# Substitutions in a nanobody designed against a SecDF head subdomain

The target was the SecDF P1 head subdomain domain-containing protein from Candidimonas.

Target sequence: MATIVEFRLAQAQPANNLMPLPIGKRLFYYFPVPVLTGADLDWAVPRKTGQGQPFVHIKFNQKGAQRLAELTQRNKGRWLLITVNGNLEAGPRIGDPIDNGIIDMATNTDSEAARFAGELNGSVHRETSLR

Starting nanobody, numbered sequentially like the target: QVQLQESGGGLVQAGGSLRLSCAASGRISSDSSIGWFRQAPGKEREFVATVGGDDDEIVYADFVKGRFTLSRDNAKNMVYLQMNSLKPEDTAVYYCGARDADYGDDIRVRGTYWGQGTQVTVSS

Co-folded model of the target and the binder:
Amino acid sequence: MATIVEFRLAQAQPANNLMPLPIGKRLFYYFPVPVLTGADLDWAVPRKTGQGQPFVHIKFNQKGAQRLAELTQRNKGRWLLITVNGNLEAGPRIGDPIDNGIIDMATNTDSEAARFAGELNGSVHRETSLR
Amino acid sequence: QVQLQESGGGLVQAGGSLRLSCAASGRISSDSSIGWFRQAPGKEREFVATVGGDDDEIVYADFVKGRFTLSRDNAKNMVYLQMNSLKPEDTAVYYCGARDADYGDDIRVRGTYWGQGTQVTVSS
């Protein structure tokens, strides 16, 4: 029932204190401490582009958006790995800084977008005992 | 849909050997990876060895240090892990795992598949 969403930085080159993660034919190295979690999210919705490409529109809350802007400014060229309950689901590559608190994450099908959005939303407000 | 089934686990004395087998059924894309992971009590599941979909490039975790060898029989959709010089710290549940993903600029995971696991216990 509880959904745990975590965001971790990763890169293609090994370094001290990074953990190896095989993805397809490549070996990536990730920072073990999450840089963002489900607590930084506001909501997520499945959408399509005008050309029919499905994606998930991920909105961060105010604190999460500020953290996202800071980390994307400092980590260009790295990946932002997204796990749900420990399972890797996506890893957008960090390009230009994101200062609007929005990640659009392409998916292969409408069903994948709906499922991923549902998982992301399930991590929001899971326990309201602290901020 | 991919189904994975492990076999070959058991109890062995330190210094001994075991060979794990993973039978894969269903369609796996040529860009997928498949391999072995392990989880000891109270620890996170960790990578042991993997191989890419249609090439033979094998990647091993640093702790393996030549003691384990991954091999694959593509005709039978089988993946094997030969484990030699076993130590008590190798005691864990070993899982066959496969990840089907696109990894161009962005990483997009289509699916992650796990077997049920097979127990390996190394006694001193």

All structures and binding effects described here came from computation rather than measurement.

## 1. Y103P and D105G

With Y103P and D105G in CDR3, predicted binding stayed about the same, and the starting sequence remained the working design. Tyrosine had lain along target residues I23 through R26, whereas proline kept only I23 and R26. Glycine gave up a salt bridge to target R93 but preserved the backbone hydrogen bond to W79. Neither original side chain seemed essential.

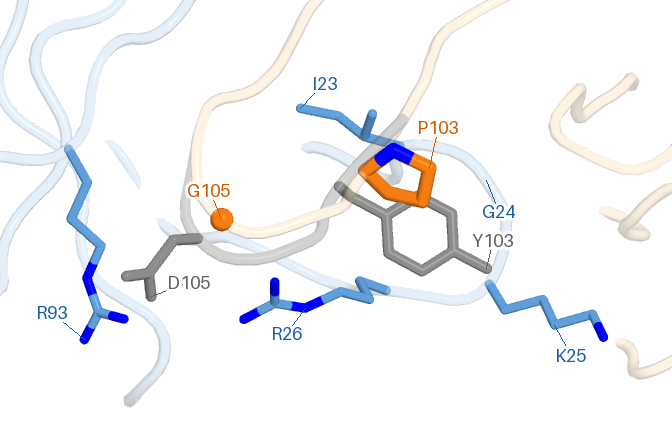
Y103P and D105G beside target I23, G24, K25, R26 and R93, with old side chains gray, new ones orange and target residues blue. Each close-up shows one of several predicted models, with close polar atoms joined by dashes; the text goes by what most predictions agree on, which may be fewer bonds.

## 2. G53A and R108E

Think of G53A in CDR2 and R108E in CDR3 as a predicted downgrade; both were dropped. Position 53 had no steady target contact either way. R108 had rested against target M105 and A106, while glutamate only grazed A106. Binder R99 also lost its hydrogen bond to the target's P22 backbone. The shorter, oppositely charged side chain may have fitted poorly, although alanine could also have strained CDR2.

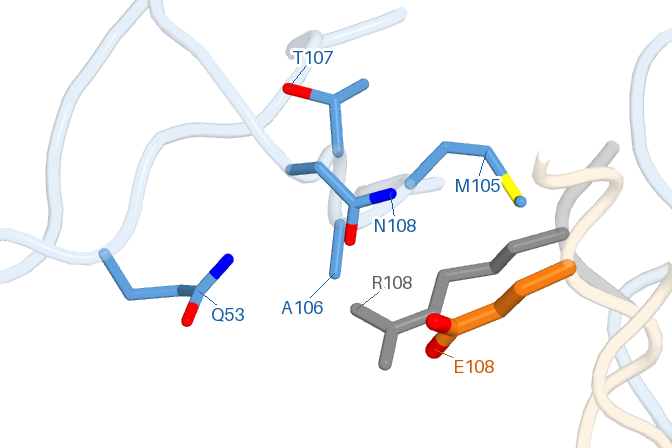
R108E near target M105, A106, T107 and N108.

## 3. D31E and I107T

In this model, D31E in CDR1 and I107T in CDR3 left the binder far worse at binding, and neither was kept. D31 had only brushed target G24, but I107 had nestled among I23, F28, W79 and G91, with a backbone hydrogen bond to G91. The variant could not be placed reliably on the target. A small polar threonine in that hydrophobic pocket was the likelier cause, though it was not tested alone.

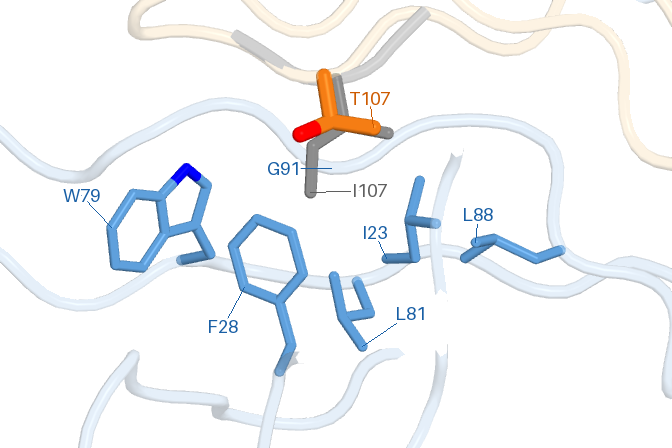
I107T among target I23, F28, W79, L81, L88 and G91.

## 4. S33R

My reading of the prediction was that S33R in CDR1 greatly strengthened binding, and it entered the working design. Serine had touched only target G24. Arginine reached P22, K25 and L27, while its backbone hydrogen-bonded to that of G24. Binder R99 switched its hydrogen bond from P22 to G24, and D31 met K25. A firmer hold on this target loop apparently outweighed losses elsewhere, including binder V109's backbone bond to E89.

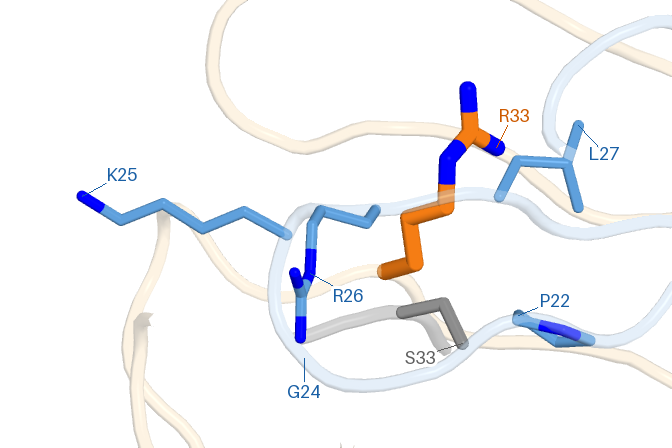
S33R beside target P22, G24, K25, R26 and L27, with the old binder laid onto the new pose.

## 5. I107L

I107L in CDR3 was predicted to be unfavorable, so isoleucine stayed. Leucine kept target F28, W79 and G91, including the backbone hydrogen bond, but lost I23. The two side chains are equally large and similarly hydrophobic, which suggested that the pocket was sensitive to where the chain branched.

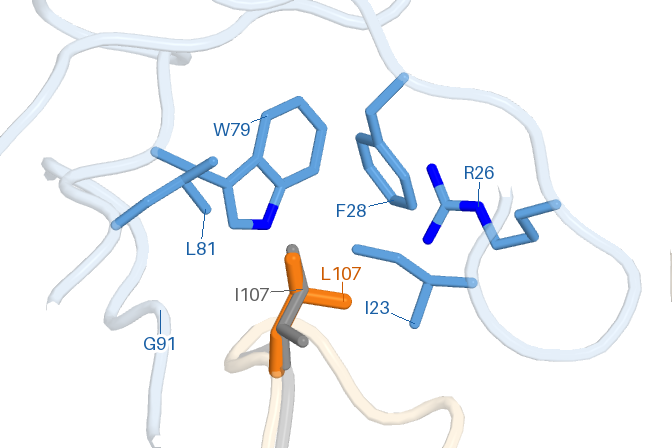
I107L among target I23, R26, F28, W79, L81 and G91.

## 6. R99E and Y103H

With R99E and Y103H in CDR3, predicted binding deteriorated sharply, and the pair was discarded. R99 had leaned on target I23 and L88 and made a backbone bond to G24. Glutamate lost that bond and only skimmed the surface. Histidine kept the tyrosine's K25 contact and added R26. Suspicion therefore fell on position 99, where a short, charged side chain would cover hydrophobic neighbors poorly.

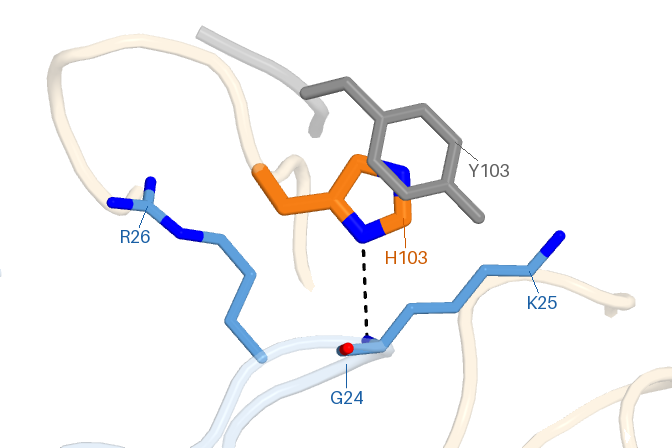
Y103H beside target G24, K25 and R26.

## 7. R99I and Y103F

R99I and Y103F, at the same CDR3 positions, amounted to a predicted upgrade, and both joined the working design. Isoleucine retained target I23, L88 and the G24 backbone bond while adding L21. Phenylalanine exchanged K25 for I23, G24, R26 and F28. Binder D102 and W114 gained hydrogen bonds to target N108 and N87, respectively. Nonpolar side chains plausibly suited this largely hydrophobic patch, but the credit could not be divided between them.

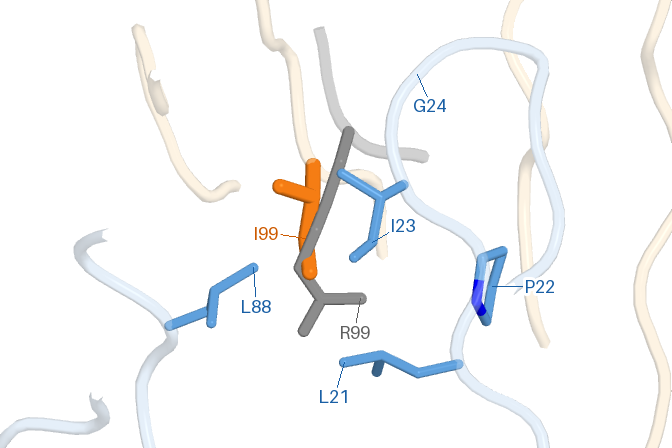
R99I among target L21, P22, I23, G24 and L88.

## 8. R33F and D106G

R33F in CDR1 and D106G in CDR3 left the modelled binder no better or worse at binding, and were not adopted. Phenylalanine covered target P22, K25 and L27 as arginine had, added R26 and kept the G24 bond, though not the bond to K25. Glycine lost the aspartate's close fit against P92 and M105 and its hydrogen bond to the R93 backbone. Either both changes were tolerated or they offset each other.

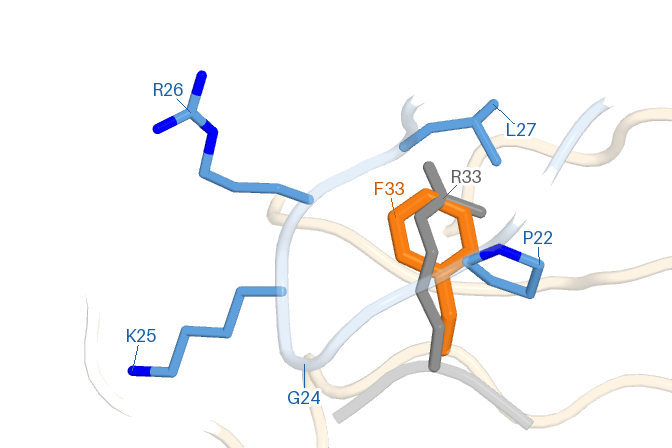
R33F beside target P22, G24, K25, R26 and L27.

## 9. R33S

Judging by the prediction, R33S in CDR1 weakened binding greatly, so arginine remained. Serine still hydrogen-bonded to target G24 but no longer reached P22, K25 or L27, and binder T50 also lost L27. This mirrored trial 4 and suggested that bonding to G24 was not enough without a side chain that reached further.

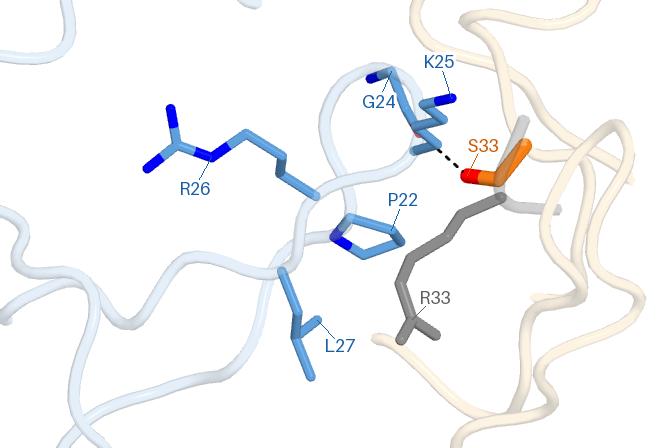
R33S beside target P22, G24, K25, R26 and L27.

## 10. I107L and T112M

I107L and T112M in CDR3 were strongly unfavorable for predicted binding, and both were rejected. This time leucine kept target I23 and G91 and gained L88, but lost the aromatic F28 and W79. Methionine replaced threonine's hydrogen bond to the L88 backbone with contacts to N87 and L88. Binder R33 also lost its G24 backbone bond. Leucine again seemed an imperfect fit, while methionine's share remained unclear.

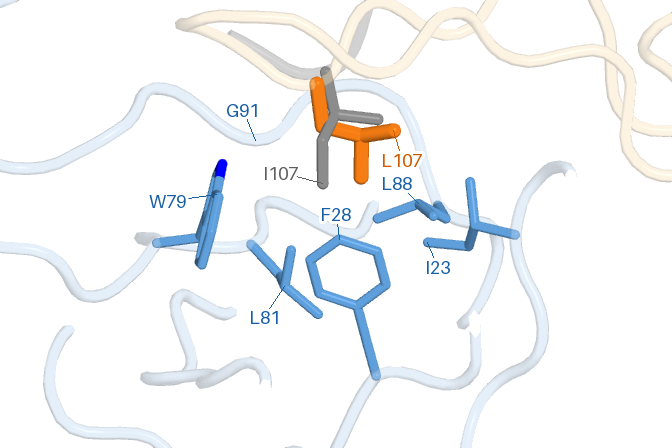
I107L among target I23, F28, W79, L81, L88 and G91.

## 11. S32A and D106F

With S32A in CDR1 and D106F in CDR3, computed binding fell steeply, and neither was carried forward. Position 32 was marginal to the interface before and after. Phenylalanine spread over target A90, P92, M105 and A106 but lost the aspartate's bond to R93. Binder D105, D102 and W114 lost their bonds to W79, N108 and N87, although other bonds formed. Since glycine had seemed tolerable at 106, the bulky ring may have displaced CDR3.

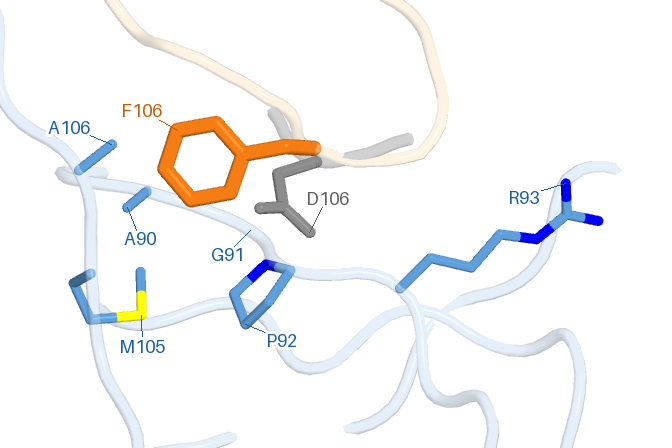
D106F beside target A90, G91, P92, R93, M105 and A106.

## 12. D31H

Think of D31H in CDR1 as a downgrade in the model; aspartate was retained. It had rested against target K25, whereas histidine only brushed G24. Nearby, binder R33 lost K25, L27 and its backbone bond to G24. A small acidic residue beside the lysine may have helped hold CDR1 in place.

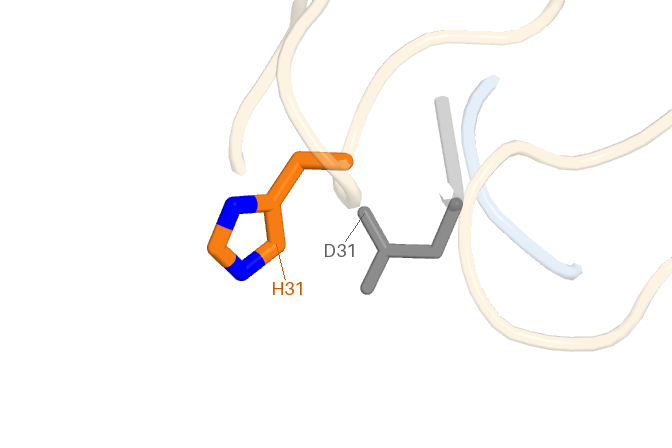
D31H, with the old binder laid onto the new pose and no target residue close enough to be drawn.

## 13. V109T

In this model, V109T in CDR3 made the binder far worse at binding, and valine stayed. Threonine kept the contacts with target L88 and E89 and even added a hydrogen bond to the E89 backbone, while binder R33 and T50 lost L27. The local contacts did not explain so large a drop. Possibly, burying a hydroxyl beside L88 cost more than the new bond repaid.

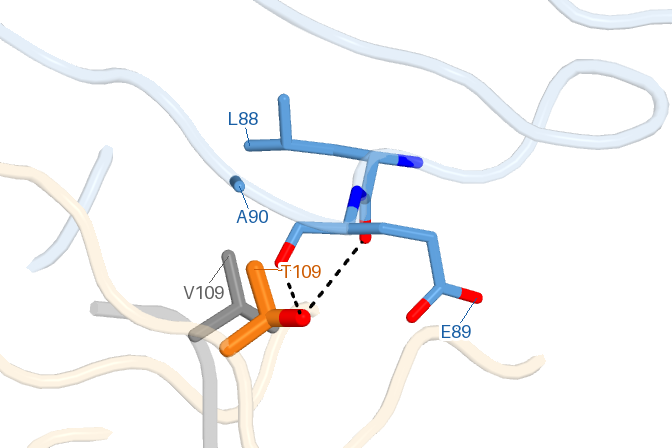
V109T beside target L88, E89 and A90.

## 14. R33N

My reading was that R33N in CDR1 left predicted binding roughly unchanged, and the working design kept arginine. Asparagine lost target P22 and L27 but preserved the K25 contact and the hydrogen bonds to the G24 and K25 backbones. Positive charge therefore seemed unnecessary. Arginine, phenylalanine and asparagine all touched K25 while serine did not, which may explain the pattern at this position.

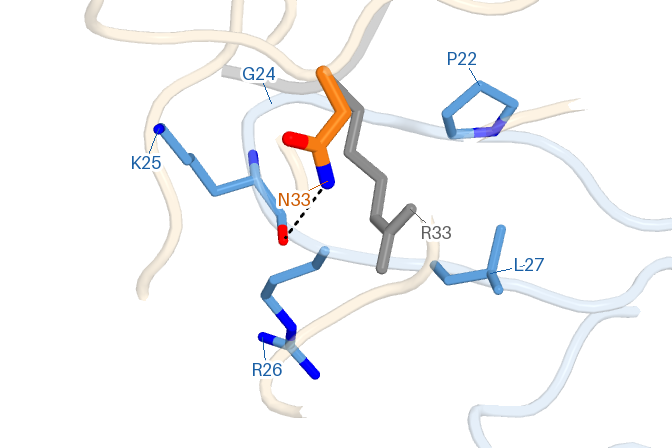
R33N beside target P22, G24, K25, R26 and L27.

## 15. D100E and T112V

D100E and T112V in CDR3 were favorable for predicted binding, and both entered the working design. Position 100 made no steady target contact with either side chain. Valine gave up threonine's bond to the target's L88 backbone and settled against N87, while binder R108 replaced D102 as the hydrogen-bond partner of target N108. Valine was the more direct explanation, but an indirect effect of glutamate on the loop remained possible.

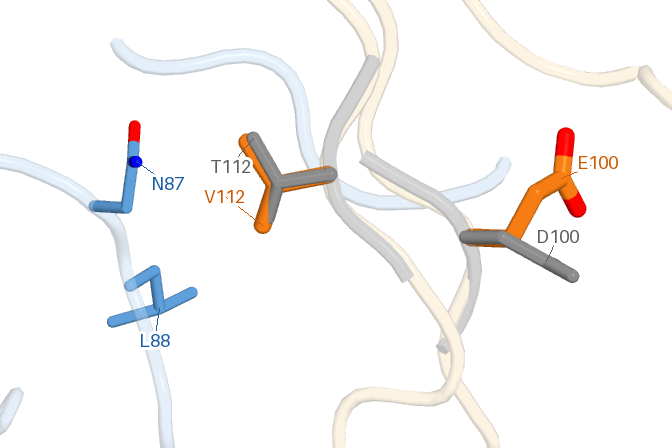
T112V and D100E, shown with target N87 and L88.

## What the predictions favor against this target

The best design carried S33R, R99I, D100E, Y103F and T112V. It was predicted to bind far better than the starting nanobody, with a confidently modelled interface.

Final sequence: QVQLQESGGGLVQAGGSLRLSCAASGRISSDSRIGWFRQAPGKEREFVATVGGDDDEIVYADFVKGRFTLSRDNAKNMVYLQMNSLKPEDTAVYYCGAIEADFGDDIRVRGVYWGQGTQVTVSS

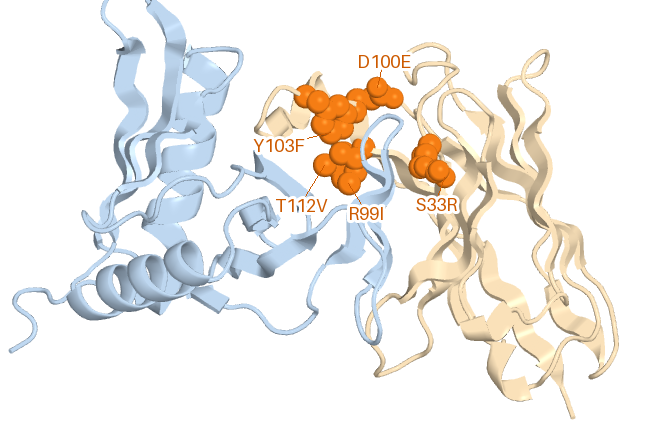
The whole final complex, with the target pale blue, the binder pale orange and the side chains that differ from the start as orange spheres.

The predictions favor a hydrophobic CDR3, with isoleucine at 107 in the pocket formed by target I23, F28, W79 and G91, and valine at 109 against L88. Isoleucine at 99 with phenylalanine at 103 suits the patch around target I23. Valine at 112 beside target N87 is likewise supported only as part of a pair, with glutamate at 100.

In CDR1, they favor aspartate at 31 and a residue at 33 that reaches target K25 while its backbone bonds to G24. Arginine does this, and asparagine serves about as well.

The clearest substitutions to avoid are serine at 33, histidine at 31, leucine at 107 and threonine at 109. Glutamate at 99 or 108, threonine at 107 and phenylalanine at 106 are also suspect, though each was tried only alongside another change. Overall, the predictions favor a close nonpolar fit and preserved backbone bonds to target G24 and G91 over added bulk or an extra side-chain hydrogen bond.